# Nanobody variants against Prochlorococcus marinus PcyA

The target was phycocyanobilin:ferredoxin oxidoreductase (PcyA) from Prochlorococcus marinus.

Target sequence: MLSESLTKTKLTDPLILDLLQNIRKHRSMLEDLKSIKIDPNLTNIISNEIGRELYIENEFHKAKGFRKLHIEVAEFSKNLRILHCVFFPDPKFDIPIFGMDLVKINDIVSAAIVDLSPASQNQALKYEKLLSGVDKSSFTSLREIPKWGRIFSNNVFFASLRNKSEKNDFCSVVDQYLSILIKLSKKAKPEFNEEIIQERIDFQKNYCAQQMKNEKTSMVLLKYFDEKWVNNYIKTVLFDF

Starting nanobody (VHH), numbered sequentially along the chain: EVQLVESGGGLVQPGGSLRLSCAASGFTFEFYYMGWFRQAPGQEREFVAYISSSGSWTWYSDSAKGRFTISRDNAKNTVYLQMNSLKPEDTGVYFCARDFWWQNGVFDYWGQGTQVTVSS

In silico complex, binder last:
């Protein structure tokens, strides 16, 4: 079920809308999909303070094999637009973490990243060839993975996008990564061995801990909120475990 | 407060049947996957059966498959385990458990259990 709250935003950026539609389409293919009610103050965050206007919307769901399906859409002053999406697996199911971020300032996409990050030992062996088979040859501005990015697969995609063709191709890459995730989720069977489940929990805890070292997210939010609020938002909304 | 109360255990001869019930309260039952586990004296607790929130998906241990059926009635906030063709190896305390979906899929609440004894 798609949330109508994001359709009521004034976010009219065509790339973000295309990505959002693509993500929501794949989400709708998941079995036993349910919306999660979260603190309303965290679902829609609006500041109308002159010079510091912002708008943030969050969608939370769960589904068979997934403990948290999170989409965040944000617009900040100076035409900074962010689409963030992380689908966290239920550690009883051997499914990777889907992560996607798009950062756009005016018409320039400074960061476009997508991955199926390992959530268990040797998990990437199950999908590595599928990801490497995704055609990425049209991109001219590939970026180096940050130091905290050791949590990513060998096939993490990270680039700046310079023109409409590359933006369309990024949508295709995201579509293909999501299609692979859906395939993996349909094959996964639940595990009840507590030691194996704990290993997978530890992978997700490490993913969240390393993602919290990403100073760019806190730097943007600190322009609008105090440090206490920002730390709480990052820990409870973005990278909780 | 979350409560899970098992019932329906007892003494039964080999080849017999029992139906266990787990009455749930204190939470939105239909949001949660539920499981049955069992523990024999001196043994580790082992998985028996698991059911999705709607009941559309069920999973069984190898020892339970073909003999046990997990089901749920969301209107009555109850999960069931129908056990047929019981064997002495099925003897133990059977626990109902709630799957904690938000934080990492760990079962966070357990009933006190109901004793099942299979002997002649």

All structures and binding outcomes described here came from computation, and none was measured.

## 1. S53R and D99Q

The first variant combined S53R in CDR2 with D99Q in CDR3, and predicted binding was far weaker than for the starting nanobody. Binder S53 had made a hydrogen bond to target D32. Binder D99 had formed a salt bridge with target K92, although it also sat near the like charge of target D90.

The variant could not be placed reliably on the target, so its new contacts were unknown. Glutamine lacks the charge needed for the salt bridge, and arginine may have been too large for the serine's site, but the two effects could not be separated. The starting nanobody remained the template, the best design so far and the basis for the next variant.

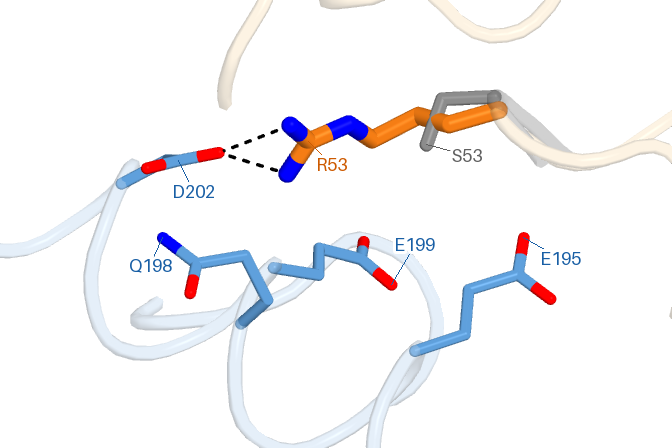
S53R, with the old binder laid onto the new pose, showing the old side chain in gray, the new one in orange and target E195, Q198, E199 and D202 in blue. Throughout, dashed lines are the polar contacts of just the one model drawn; the text counts only contacts that most of the models share.

## 2. Q103K and N104S

Changing two adjacent CDR3 residues, Q103K and N104S, improved predicted binding. Binder Q103 had rested against target F241, whereas K103 only grazed target R67, D240 and F241. Binder N104 had been in marginal contact with target R67, P91 and I201, and S104 stayed just as loose while also approaching target D90 and F241.

These light contacts did not clearly explain the gain. A lysine near the acidic target D240 may have helped, as may a smaller side chain at 104, but neither change was made alone. Both were carried forward into the template.

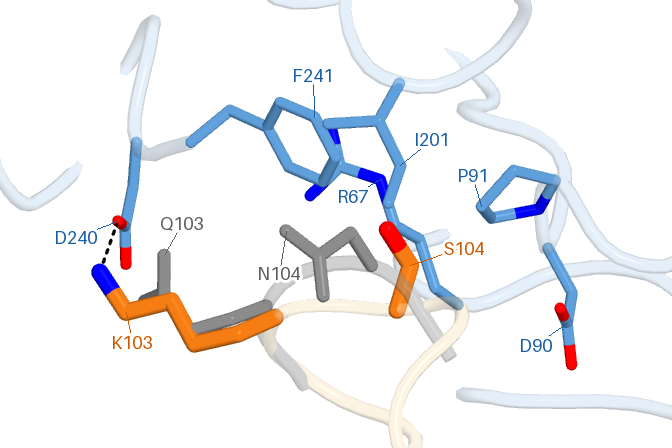
Q103K and N104S beside target R67, D90, P91, I201, D240 and F241.

## 3. V106G

With V106G in CDR3, predicted binding was essentially unchanged. Binder V106 had no persistent contact with the target, and G106 merely brushed target K92. Elsewhere, binder W57 gained packing against target D32, while binder F31 lost its packing with target K62 and binder W102 drew away from target I36 and F60.

Removing the side chain at no evident cost suggested that the valine contributed little to the interface. The template kept V106.

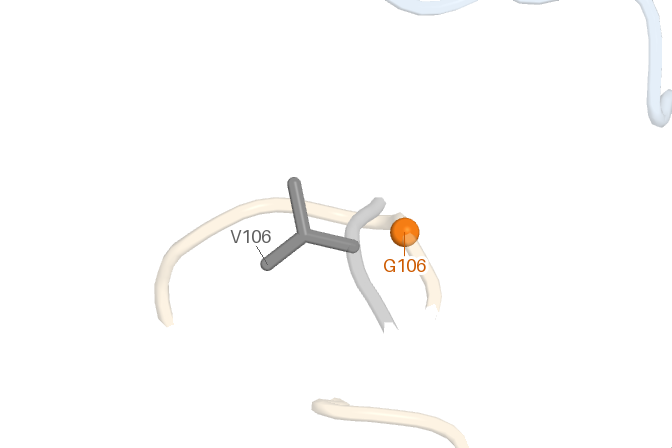
V106G, with no target residue near enough to be drawn.

## 4. S104D

The CDR3 change S104D was computed to be unfavorable. Binder S104 had lain at the fringe of target R67, D90, P91, I201 and F241, and D104 kept only the faint contact with I201. Nearby, binder K103 settled against target D240, and binder V106 against target K92 and I197. The other loops lost the hydrogen bond from binder S53 to target D32, along with the packing of binder F31 on target K62 and of binder W57 on target E31.

One plausible reading is that a carboxylate was poorly tolerated near target D90 and D240 and shifted the way the nanobody sat. The change was not kept.

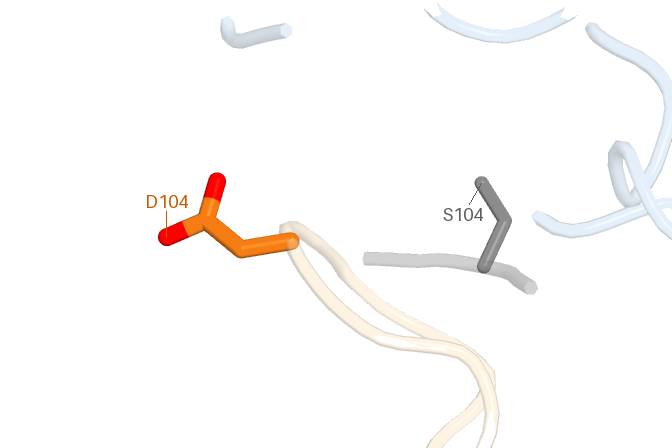
S104D, with the old binder laid onto the new pose and no target residue close enough to show.

## 5. K103Q and F107M

Pairing K103Q with F107M, both in CDR3, produced a large predicted loss. In the template, binder K103 had only skimmed target R67, D240 and F241, while binder F107 lay against target F192. The variant had no dependable modelled pose from which to read contacts.

Glutamine at 103 had been compatible with a defined interface in the starting nanobody, which made the loss of the aromatic ring at 107 the likelier cause. A flexible methionine may substitute poorly in a contact between phenylalanines, although this variant did not isolate that effect. Neither change entered the template.

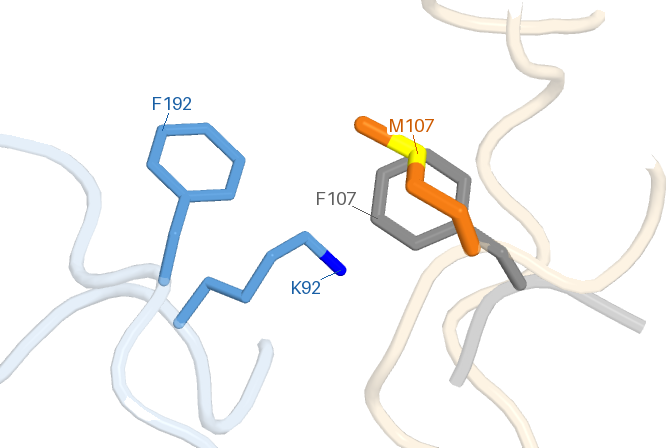
F107M beside target K92 and F192.

## 6. V106H

Placing histidine in CDR3 through V106H left predicted binding about the same. Unlike the valine, binder H106 reached the target and packed against the helix residue I197. Binder F31 also gained contact with target S35, binder Y50 met target F93, and binder Y33 formed a hydrogen bond to the backbone of target K64.

Against this, binder W101 lost target I36, and binder W102 lost both its packing with target F60 and its backbone hydrogen bond to target R67. The gains and losses appeared to cancel, and the template stayed as it was.

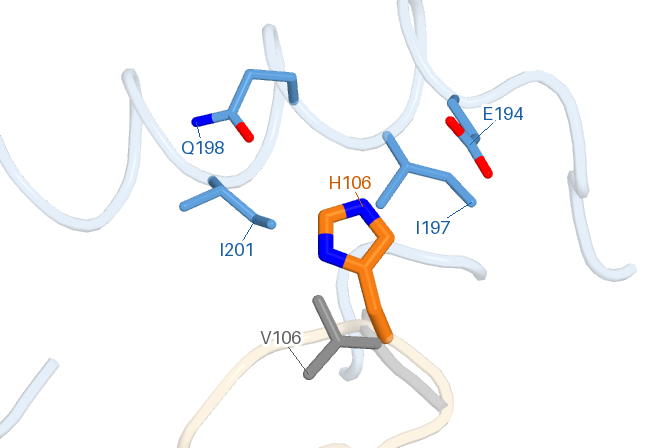
V106H with target E194, I197, Q198 and I201.

## 7. V106R

V106R, at the same CDR3 position, gave a predicted gain. Where the valine had made no lasting contact, binder R106 hydrogen-bonded to target Q198 and lay against target I201. The gain came even though binder S53 lost its hydrogen bond to target D32 and binder W102 lost contact with target F60.

Arginine has a long aliphatic stem and a polar, charged tip, which probably suited a helix face presenting an isoleucine next to a glutamine. Valine, glycine and histidine all have less reach. R106 became part of the template.

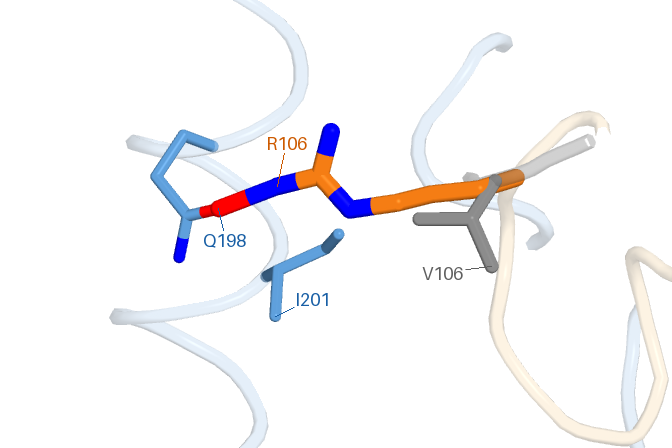
V106R next to target Q198 and I201.

## 8. G105I

Predicted binding was reduced by G105I in CDR3. Binder G105 had been in light contact with target P91, K92, I197 and F241. The new I105 packed against target I201, and binder W102 picked up target I38, but binder R106 lost both its hydrogen bond to target Q198 and its own contact with I201.

The isoleucine seemed to displace its neighbor from the helix, so a new hydrophobic contact came at the expense of a more useful arrangement. Its branched side chain may also have restricted the loop's backbone. The template retained glycine.

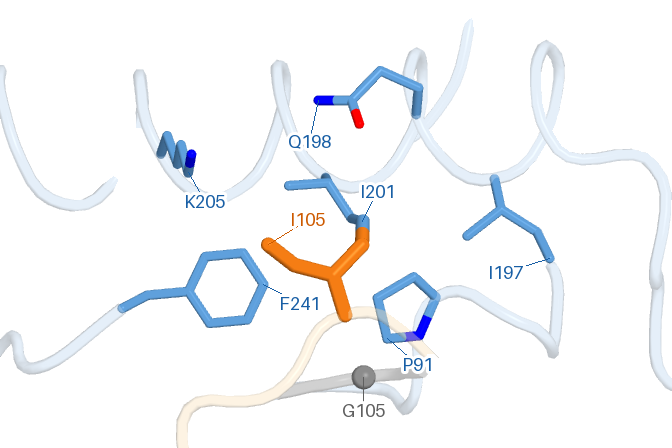
G105I among target P91, I197, Q198, I201, K205 and F241.

## 9. W59L

The predicted effect of W59L in CDR2 was roughly neutral. Binder W59 had covered target K64, F93 and P190. The smaller L59 kept P190, gave up K64 and F93, and reached target F192. Binder W57 gained target P190 and lost target E31, while binder Y50 no longer packed against target K92.

Tryptophan was therefore dispensable in the model, perhaps because a hydrophobic contact with target F192 made up for what was lost. With no clear advantage, the change was left out of the template.

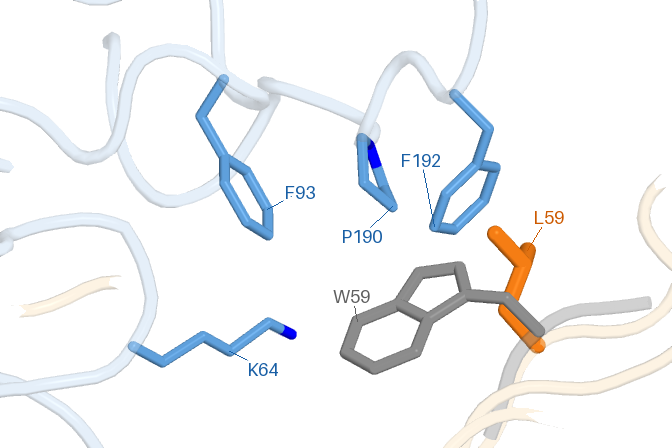
W59L with target K64, F93, P190 and F192.

## 10. W59M

W59M, at the same CDR2 site, made predicted binding much weaker. Binder M59 lay against target K189 and P190, giving up the tryptophan's contacts with target K64 and F93 without reaching F192 as leucine had. Binder W57 also lost target E31, and binder W102 lost target I36.

New contacts did appear: a backbone hydrogen bond between binder E30 and target K34, a hydrogen bond from binder Y33 to the backbone of target K64, and packing of binder F37 on target F192. The flexible methionine may have fitted this patch poorly, though the contacts did not fully explain so large a loss. The template was left alone.

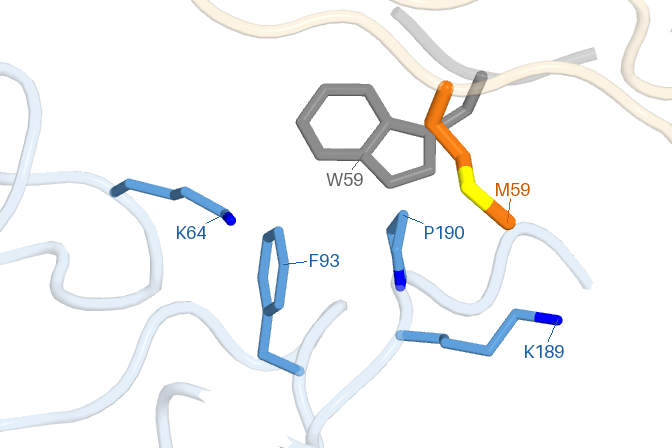
W59M with target K64, F93, K189 and P190.

## 11. W59F

The aromatic replacement W59F in CDR2 was computed to be favorable. Binder F59 exchanged the tryptophan's contacts with target K64 and F93 for target K189 and F192, and kept P190. Binder W57 also gained target P190, and no contact was lost elsewhere.

Phenylalanine thus combined the contacts that leucine and methionine had each made in part. A flat, rigid ring of intermediate size probably matched the proline, aromatic ring and lysine stem of this target loop better than the other side chains did. F59 was taken into the template.

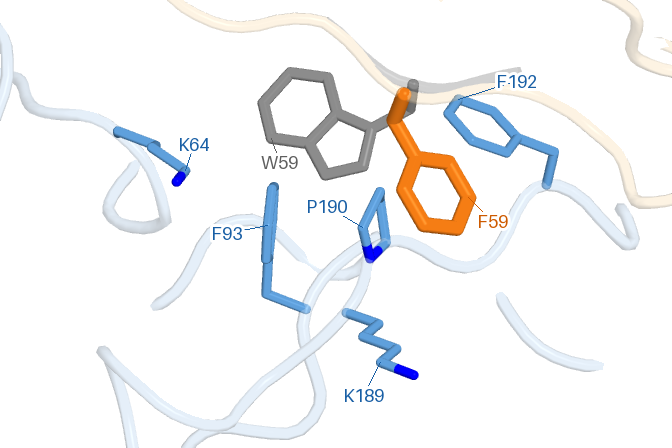
W59F with target K64, F93, K189, P190 and F192.

## 12. S104M

S104M in CDR3 brought no appreciable predicted gain or loss. Binder S104 had only grazed target I201 and F241 in this template, and the longer M104 managed just a glancing contact with I201. Binder F37 gained packing on target F192. Meanwhile, binder F31 lost its backbone hydrogen bond to target K62, binder W101 lost its packing with that lysine, and binder W102 lost target I36.

Extra hydrophobic bulk apparently found little to engage here. Since methionine was tolerated and aspartate was not, charge may have mattered more than size at 104. The template kept serine.

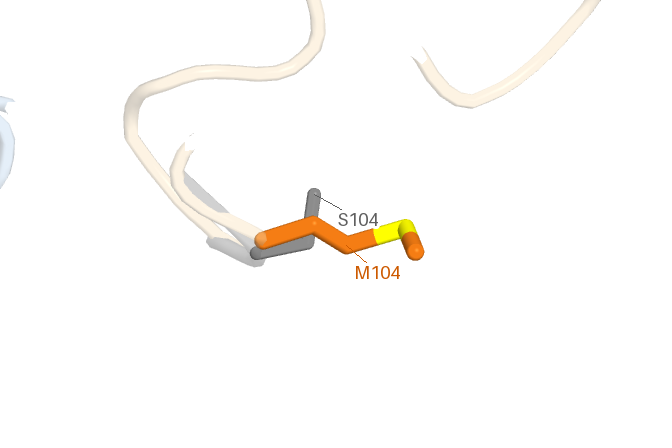
S104M, with no target residue within drawing distance.

## 13. F31N

Predicted binding was stronger after F31N in CDR1. Binder F31 had made a backbone hydrogen bond to target K62, whereas N31 made only faint contact with target K34 and K62. No other contacts changed.

The contacts did not account for the improvement. A small polar side chain may simply have suited this lysine-flanked edge better than a phenyl ring with no steady packing partner in the template. N31 was carried forward.

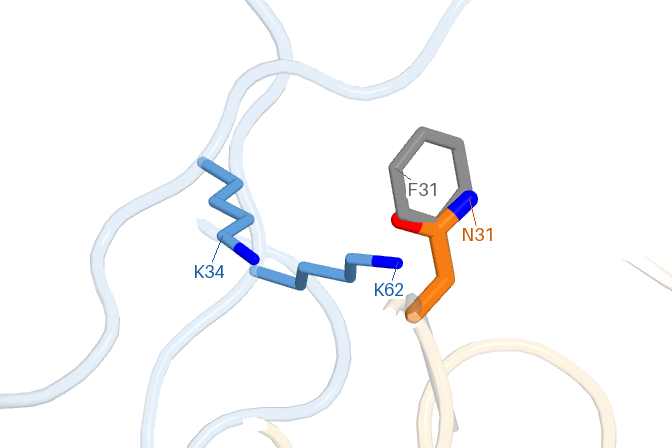
F31N near target K34 and K62.

## 14. F107V

The predicted effect of F107V in CDR3 was strongly negative. Binder F107 had packed against target K92 and F192, while V107 held no consistent contact with the target. Binder F59 also lost its contact with target F192, although binder R106 gained one with target I197.

Valine was presumably too short to fill the ring's place, and its effect seemed to spread to other packing around target F192. This single change showed the importance of position 107 in the model and supported the suspicion about F107M in variant 5. F107 stayed in the template.

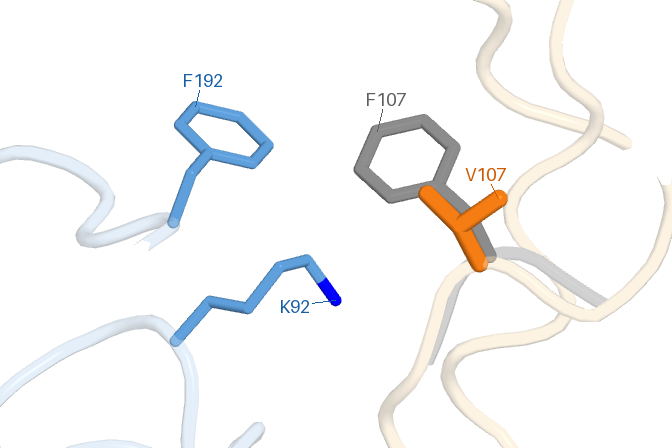
F107V beside target K92 and F192.

## The best design and what the predictions favor

Variant 13 ranked highest, with predicted binding far stronger than that of the starting nanobody and a confidently modelled interface. It carried F31N, W59F, Q103K, N104S and V106R.

Final sequence: EVQLVESGGGLVQPGGSLRLSCAASGFTFENYYMGWFRQAPGQEREFVAYISSSGSWTFYSDSAKGRFTISRDNAKNTVYLQMNSLKPEDTGVYFCARDFWWKSGRFDYWGQGTQVTVSS

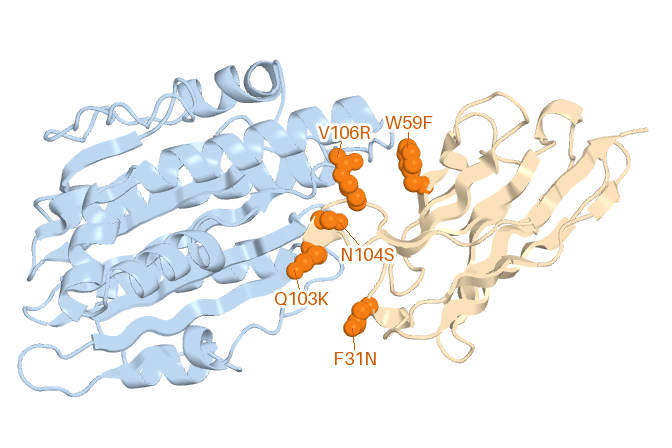
The whole final complex, with the target in pale blue, the binder in pale orange and the side chains that differ from the start as orange spheres.

The predictions favored aromatic side chains around the target loop bearing K189, P190 and F192. Binder F37, F47, Y50, F59 and F107 all met target F192, while binder W57 covered target K64, F93 and P190. Phenylalanine was the best residue tried at both 59 and 107.

In CDR3, binder D99 formed a salt bridge with target K92, and binder G105 made a backbone hydrogen bond to the same lysine. Binder R106 engaged target Q198 and I201 and, in the final model, formed a salt bridge with target E194. Binder W101 hydrogen-bonded to the backbone of target A63 and F66, binder W102 lay against target I36, K62 and R67, and in CDR1 binder Y33 hydrogen-bonded to target D32. These last three binder residues were never varied, so their value was inferred from contacts alone.

Overall, the predictions favored phenylalanine at binder positions 59 and 107, a long, positively charged arginine at 106, glycine at 105, a small polar residue at 31, and lysine at 103 together with serine at 104. They disfavored methionine at 59, aspartate at 104, a bulky branched residue at 105, the combination of S53R with D99Q, and removal of the aromatic ring at 107.